# Side-chain changes in a minibinder against a ferredoxin subunit

The target was the non-heme iron oxygenase ferredoxin subunit.

Target sequence: MAFIEVAKLKDLEPGQAKHVKANNQEIAIFNVDGNIYATTNICLHVGGPLGEGNLEGNTITCPWHGWQYDVINGQCKTIPTFKLQTYKVKIENGKIMVDV

Starting binder sequence: QSRRFLLRLRRELRVVEREGVEAAIARGRRRRARRFPDPDDAEIFEADARFVLGAVRRGDRAKVRRFFEHLDAYIAAQ

All structures and binding effects described here were computed, and none were measured.

## 1. Glu43Tyr and Phe67Met

With Glu43Tyr and Phe67Met, the modelled interaction got weaker, so the starting design remained the parent. On binder helix 3, Tyr43 rested against target Ile79 and Pro80, which glutamate had only grazed. On helix 4, Met67 kept the contact with target His65. Binder Asp48 also gained a hydrogen bond to target Trp67, so the contacts did not explain the decline.

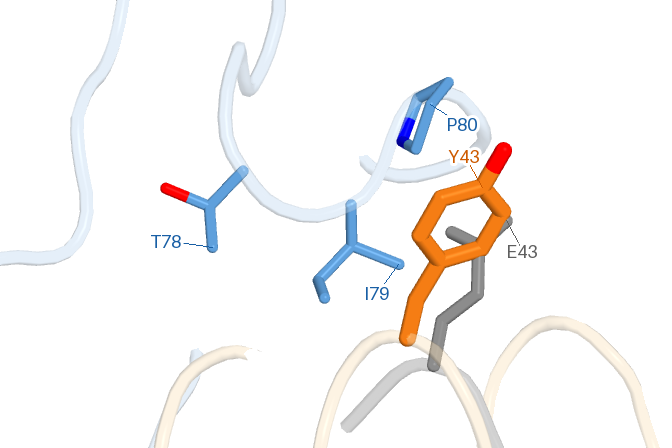
Glu43Tyr, with the old side chain in gray, the new one in orange, and target Thr78, Ile79 and Pro80 in blue. Dashes in these pictures mark polar contacts in a single prediction; a bond that most other predictions lack is treated as absent in the text.

## 2. Asp48Gln

Asp48Gln, on helix 3, was predicted to destabilize the complex greatly. In the parent, Asp48 lay against target His45 and hydrogen-bonded to it, whereas the variant could not be placed reliably. Glutamine is longer and uncharged, and either difference may have spoiled that pairing.

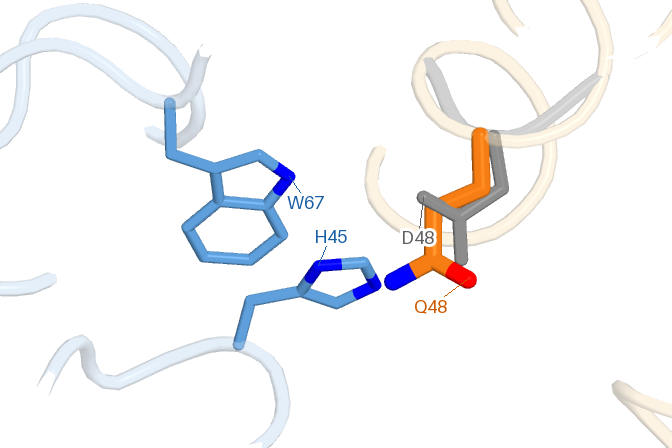
Asp48Gln laid onto the parent's pose, with target His45 and Trp67.

## 3. Phe51Met and Tyr74Arg

The variant carrying Phe51Met and Tyr74Arg was expected to be a much weaker binder. Phe51 on helix 3 had contacted target His65, and Tyr74 on helix 4 had covered target Val46. With both rings gone, no dependable binding arrangement emerged, and neither change could be blamed alone.

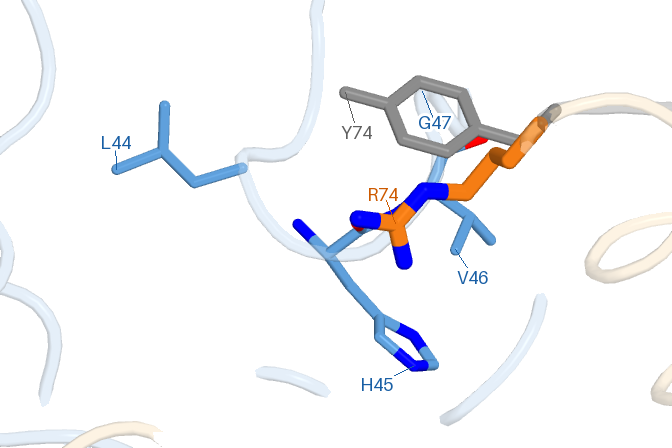
Tyr74Arg laid onto the parent's pose, with target Leu44, His45, Val46 and Gly47.

## 4. Asp40Glu

Asp40Glu, on helix 3, weakened the modelled interaction. Glutamate kept the hydrogen bond to target Thr81 and the contact with target Phe82, but no longer sat snugly against Thr81. Binder His70 lost its hydrogen bond to target His65, while new ones joined binder Asp48 to target Trp67 and the binder's Phe67 backbone to His65. Since the charge was unchanged, the extra length probably fitted less well.

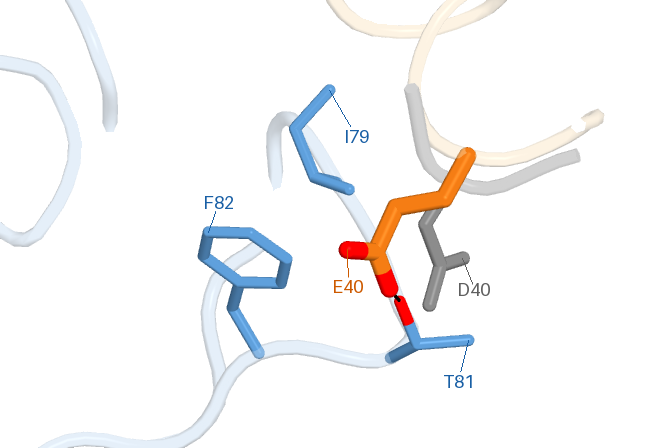
Asp40Glu beside target Ile79, Thr81 and Phe82.

## 5. Asp40Ile and Tyr74Arg

Together, Asp40Ile and Tyr74Arg were predicted to destabilize the complex. Nonpolar Ile40 touched target Phe82 but gave up the hydrogen bond to target Thr81, while Arg74 still leaned on target Val46. The hydrogen bonds gained in variant 4 reappeared. Because Arg74 allowed a defined complex here, Phe51Met seemed the likelier source of the large loss in variant 3, although it was never tested alone.

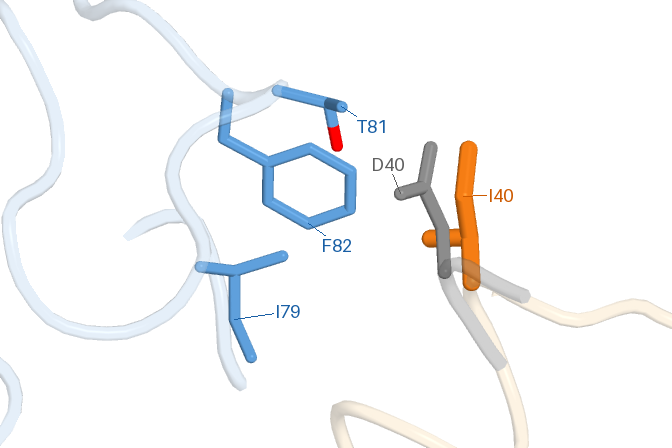
Asp40Ile near target Ile79, Thr81 and Phe82.

## 6. Asp48Glu

The modelled interaction got far weaker with Asp48Glu. Glutamate preserved the charge facing target His45, yet the binder had no trustworthy placement. Both glutamine and glutamate add a methylene group, which suggested that this site depended on aspartate's short reach.

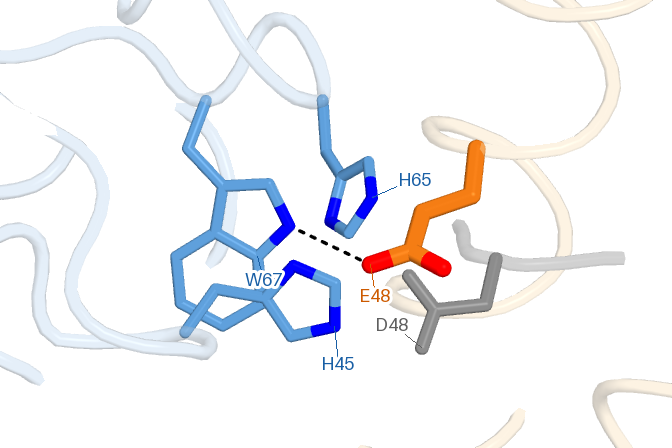
Asp48Glu with target His45, His65 and Trp67.

## 7. Phe51Tyr and His70Asn

Combining Phe51Tyr with His70Asn was expected to give a much weaker binder. In the parent, Phe51 met target His65, while His70 on helix 4 nestled against target Trp64 and His65 and hydrogen-bonded to the latter. The variant's binding geometry was uncertain. The added hydroxyl may have crowded the site, or the smaller asparagine may have fallen short of the target's rings.

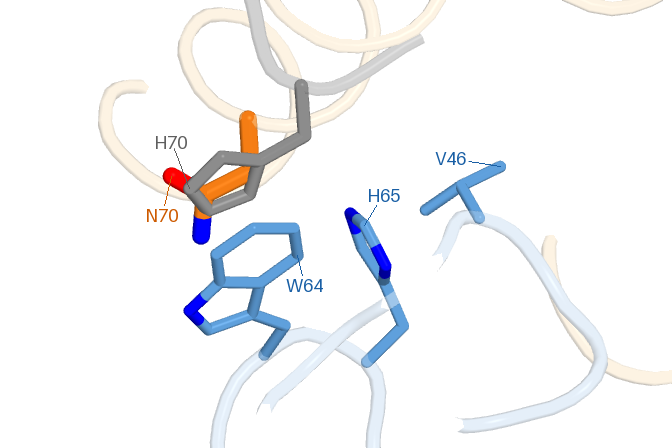
His70Asn with target Val46, Trp64 and His65.

## 8. Arg32Met and Phe67Asp

Arg32Met with Phe67Asp was predicted to stabilize the complex, and this variant became the parent. Position 32, on helix 2, had no lasting target contact before or after. Binder Asp67 stayed against target His65 and added a backbone hydrogen bond to it.

Binder Asp48 gained a hydrogen bond to target Trp67, binder Lys63 gained one to the backbone of target Pro63, and binder Phe51 reached target Gly66. In exchange, binder Asp40 left target Phe82, and binder His70 lost its hold on target His65. Removing a bulky ring may have let the helices settle differently, but neither change was tested separately.

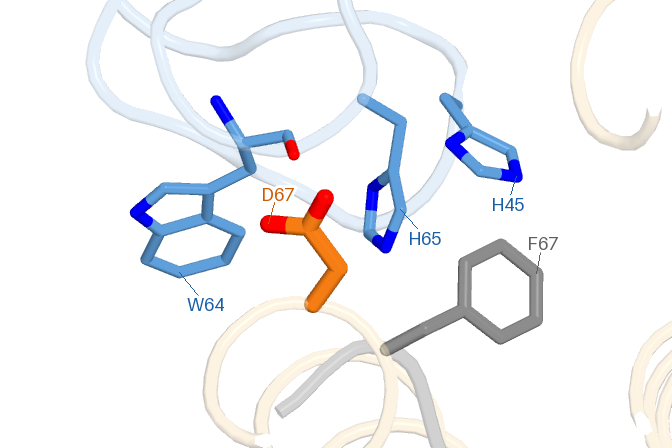
Phe67Asp beside target His45, Trp64 and His65.

## 9. Arg8Glu

Arg8Glu left the modelled interaction about the same and was not kept. Neither side chain made a persistent target contact from this position on helix 1, which probably explained why reversing the charge mattered so little.

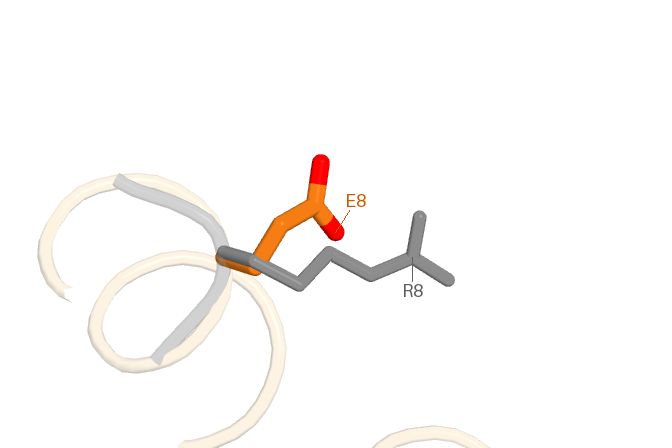
Arg8Glu, with no target residue close enough to draw.

## 10. Gln1Pro

Gln1Pro, in the binder's N-terminal loop, was predicted to destabilize the complex severely. Glutamine had brushed target Phe82, whereas proline brushed target Leu44 and His45. Such faint contacts did not account for so large an effect.

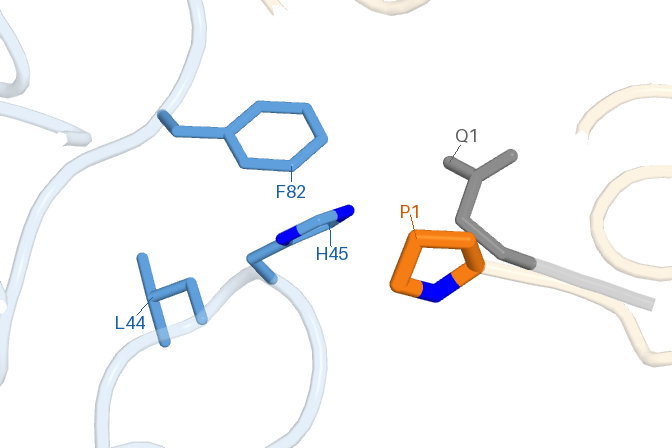
Gln1Pro with target Leu44, His45 and Phe82.

## 11. Leu71Lys

The Leu71Lys variant was expected to be a far weaker binder. Leu71, on helix 4, had only skimmed target Val46 and His65, yet with lysine no convincing complex formed in the model. Burying a charge is costly, and the leucine may have provided nonpolar support just behind the interface.

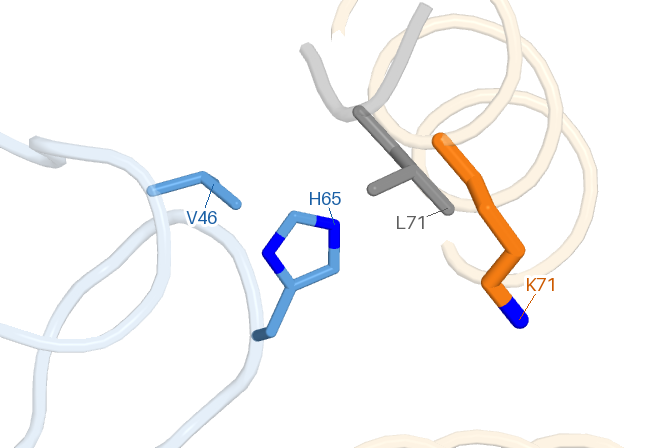
Leu71Lys near target Val46 and His65.

## 12. Leu6Glu and Tyr74Trp

With Leu6Glu and Tyr74Trp, the modelled interaction became much weaker. Position 6, on helix 1, lost its light touch on target Val46, while Trp74 remained against that valine. Binder His70 also lost a hydrogen bond to target Trp64. Either a charge near a nonpolar patch or the larger ring could have disturbed the fit.

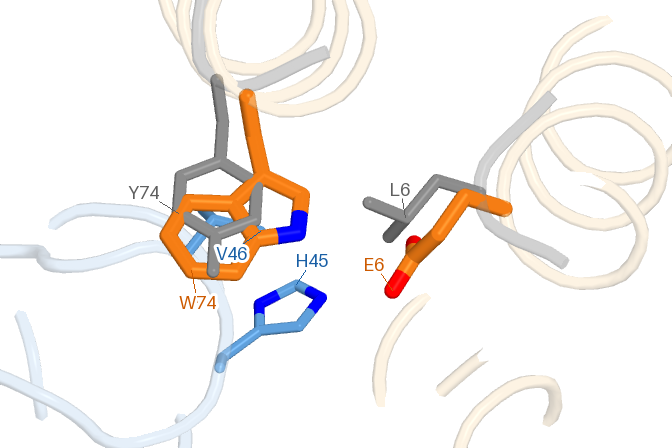
Tyr74Trp and Leu6Glu with target His45 and Val46.

## 13. Leu71Asn

Leu71Asn was predicted to destabilize the complex sharply. Leucine's marginal contacts with target Val46 and His65 again gave way to an unreliable placement. Asparagine is neutral, so charge alone could not explain both results at this position. Loss of a hydrophobic, helix-friendly side chain was the more plausible common cause.

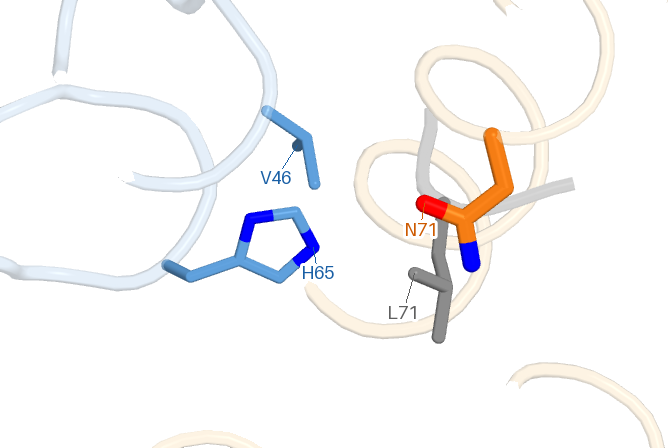
Leu71Asn laid onto the parent's pose, with target Val46 and His65.

## 14. Glu43Leu

Glu43Leu was expected to give a stronger binder and was carried forward into the parent. Glutamate had just reached target Ile79, and leucine lightly touched both Ile79 and Pro80. A nonpolar side chain probably suited these hydrophobic neighbours better than a carboxylate, although the contacts stayed faint.

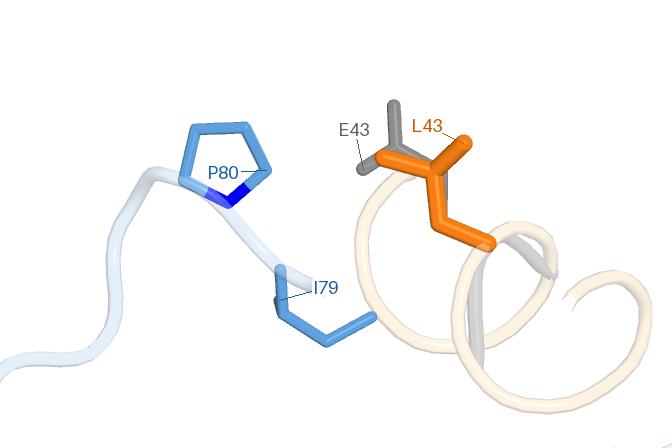
Glu43Leu beside target Ile79 and Pro80.

## 15. Phe51Arg

Phe51Arg made the modelled interaction far weaker. The parent's phenyl ring lay against target His65 and Gly66, while the variant had no well-defined position on the target. A flexible, charged side chain probably could not replace that flat, nonpolar surface, consistent with the paired changes to methionine and tyrosine.

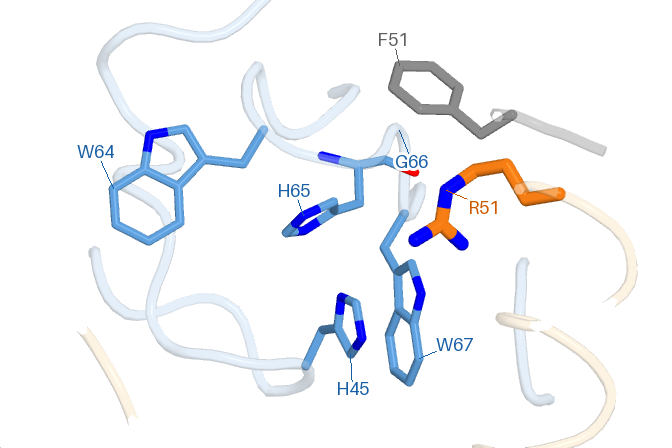
Phe51Arg with target His45, Trp64, His65, Gly66 and Trp67.

## 16. Asp40Gln

A weaker binder was expected from Asp40Gln. Glutamine retained the contact with target Ile79 and the hydrogen bond to target Thr81, but its packing shifted from Thr81 to target Phe82. As with glutamate, keeping the hydrogen bond was not enough, which suggested a preference for the compact aspartate.

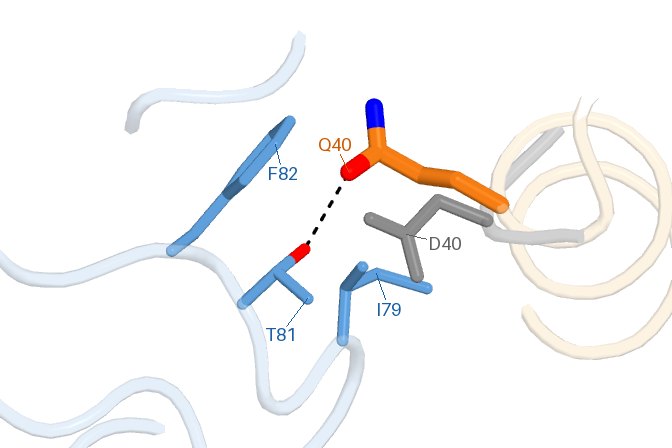
Asp40Gln near target Ile79, Thr81 and Phe82.

## 17. Leu43Phe

Leu43Phe was predicted to destabilize the complex greatly. Leucine had grazed target Ile79 and Pro80, while phenylalanine grazed only Ile79, a difference too small to explain the outcome. Along with the tyrosine in variant 1, it hinted that a rigid aromatic ring fitted this edge poorly.

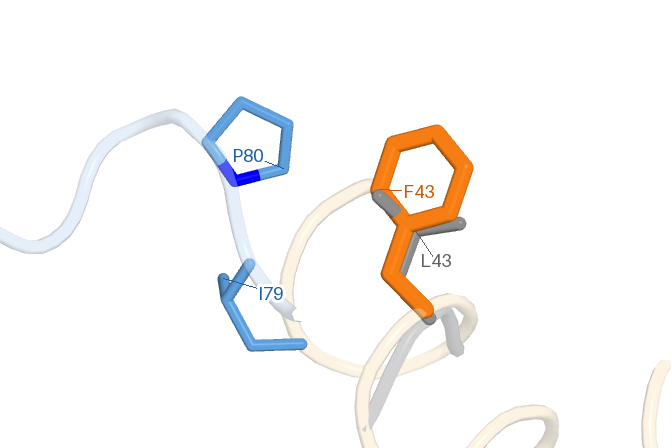
Leu43Phe with target Ile79 and Pro80.

## 18. Ala55Leu

With Ala55Leu, the modelled interaction got stronger, and the change was kept. Neither residue made sustained contact with the target from this site on helix 3, so the contacts offered no explanation. Leucine may have improved packing within the binder.

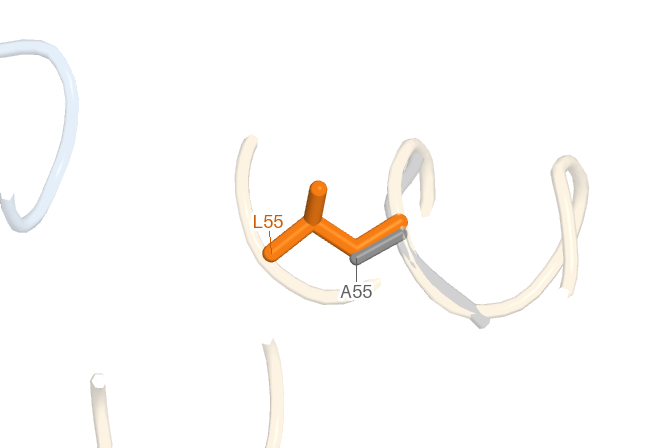
Ala55Leu, with no target residue near enough to draw.

## The final design and what the predictions favored

The best design was variant 18, which carried Arg32Met, Glu43Leu, Ala55Leu and Phe67Asp. It was expected to be a far stronger binder than the starting design, and its interface was predicted with confidence.

Final binder sequence: QSRRFLLRLRRELRVVEREGVEAAIARGRRRMARRFPDPDDALIFEADARFVLGLVRRGDRAKVRRDFEHLDAYIAAQ

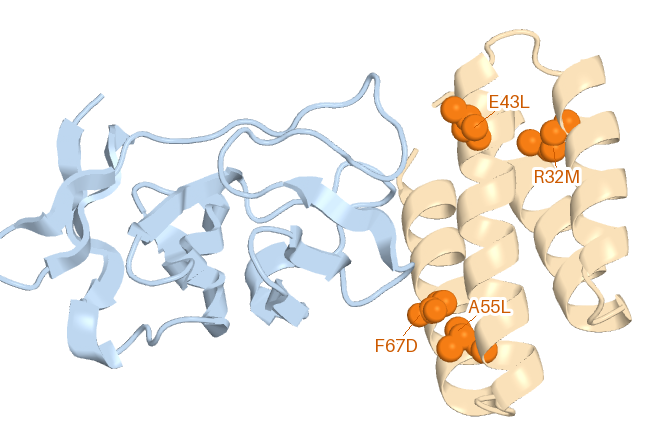
The final complex, with the target in pale blue, the binder in pale orange, and side chains that differ from the start as orange spheres.

Binder helices 3 and 4 carried the interface. On helix 3, the predictions favored two short carboxylates: Asp40, hydrogen-bonded to target Thr81, and Asp48, hydrogen-bonded to target His45 and Trp67. Nonpolar packing came from binder Ile44 against target Trp67 and Ile79, and from binder Phe51 against target His65 and Gly66.

On helix 4, Lys63 hydrogen-bonded to the backbone of target Pro63 and Trp64. Binder Asp67 engaged target His65 through packing and a backbone hydrogen bond, so no ring was needed there. Rings remained at binder His70, which packed against and hydrogen-bonded to target Trp64, and at binder Tyr74, over target Val46, though both were changed only alongside other positions.

Around these contacts, the predictions favored leucine at binder positions 43, 55 and 71. They disfavored longer side chains at 40 and 48, an aromatic ring at 43, replacement of Phe51, polar or charged residues at 71, and proline at the N-terminus.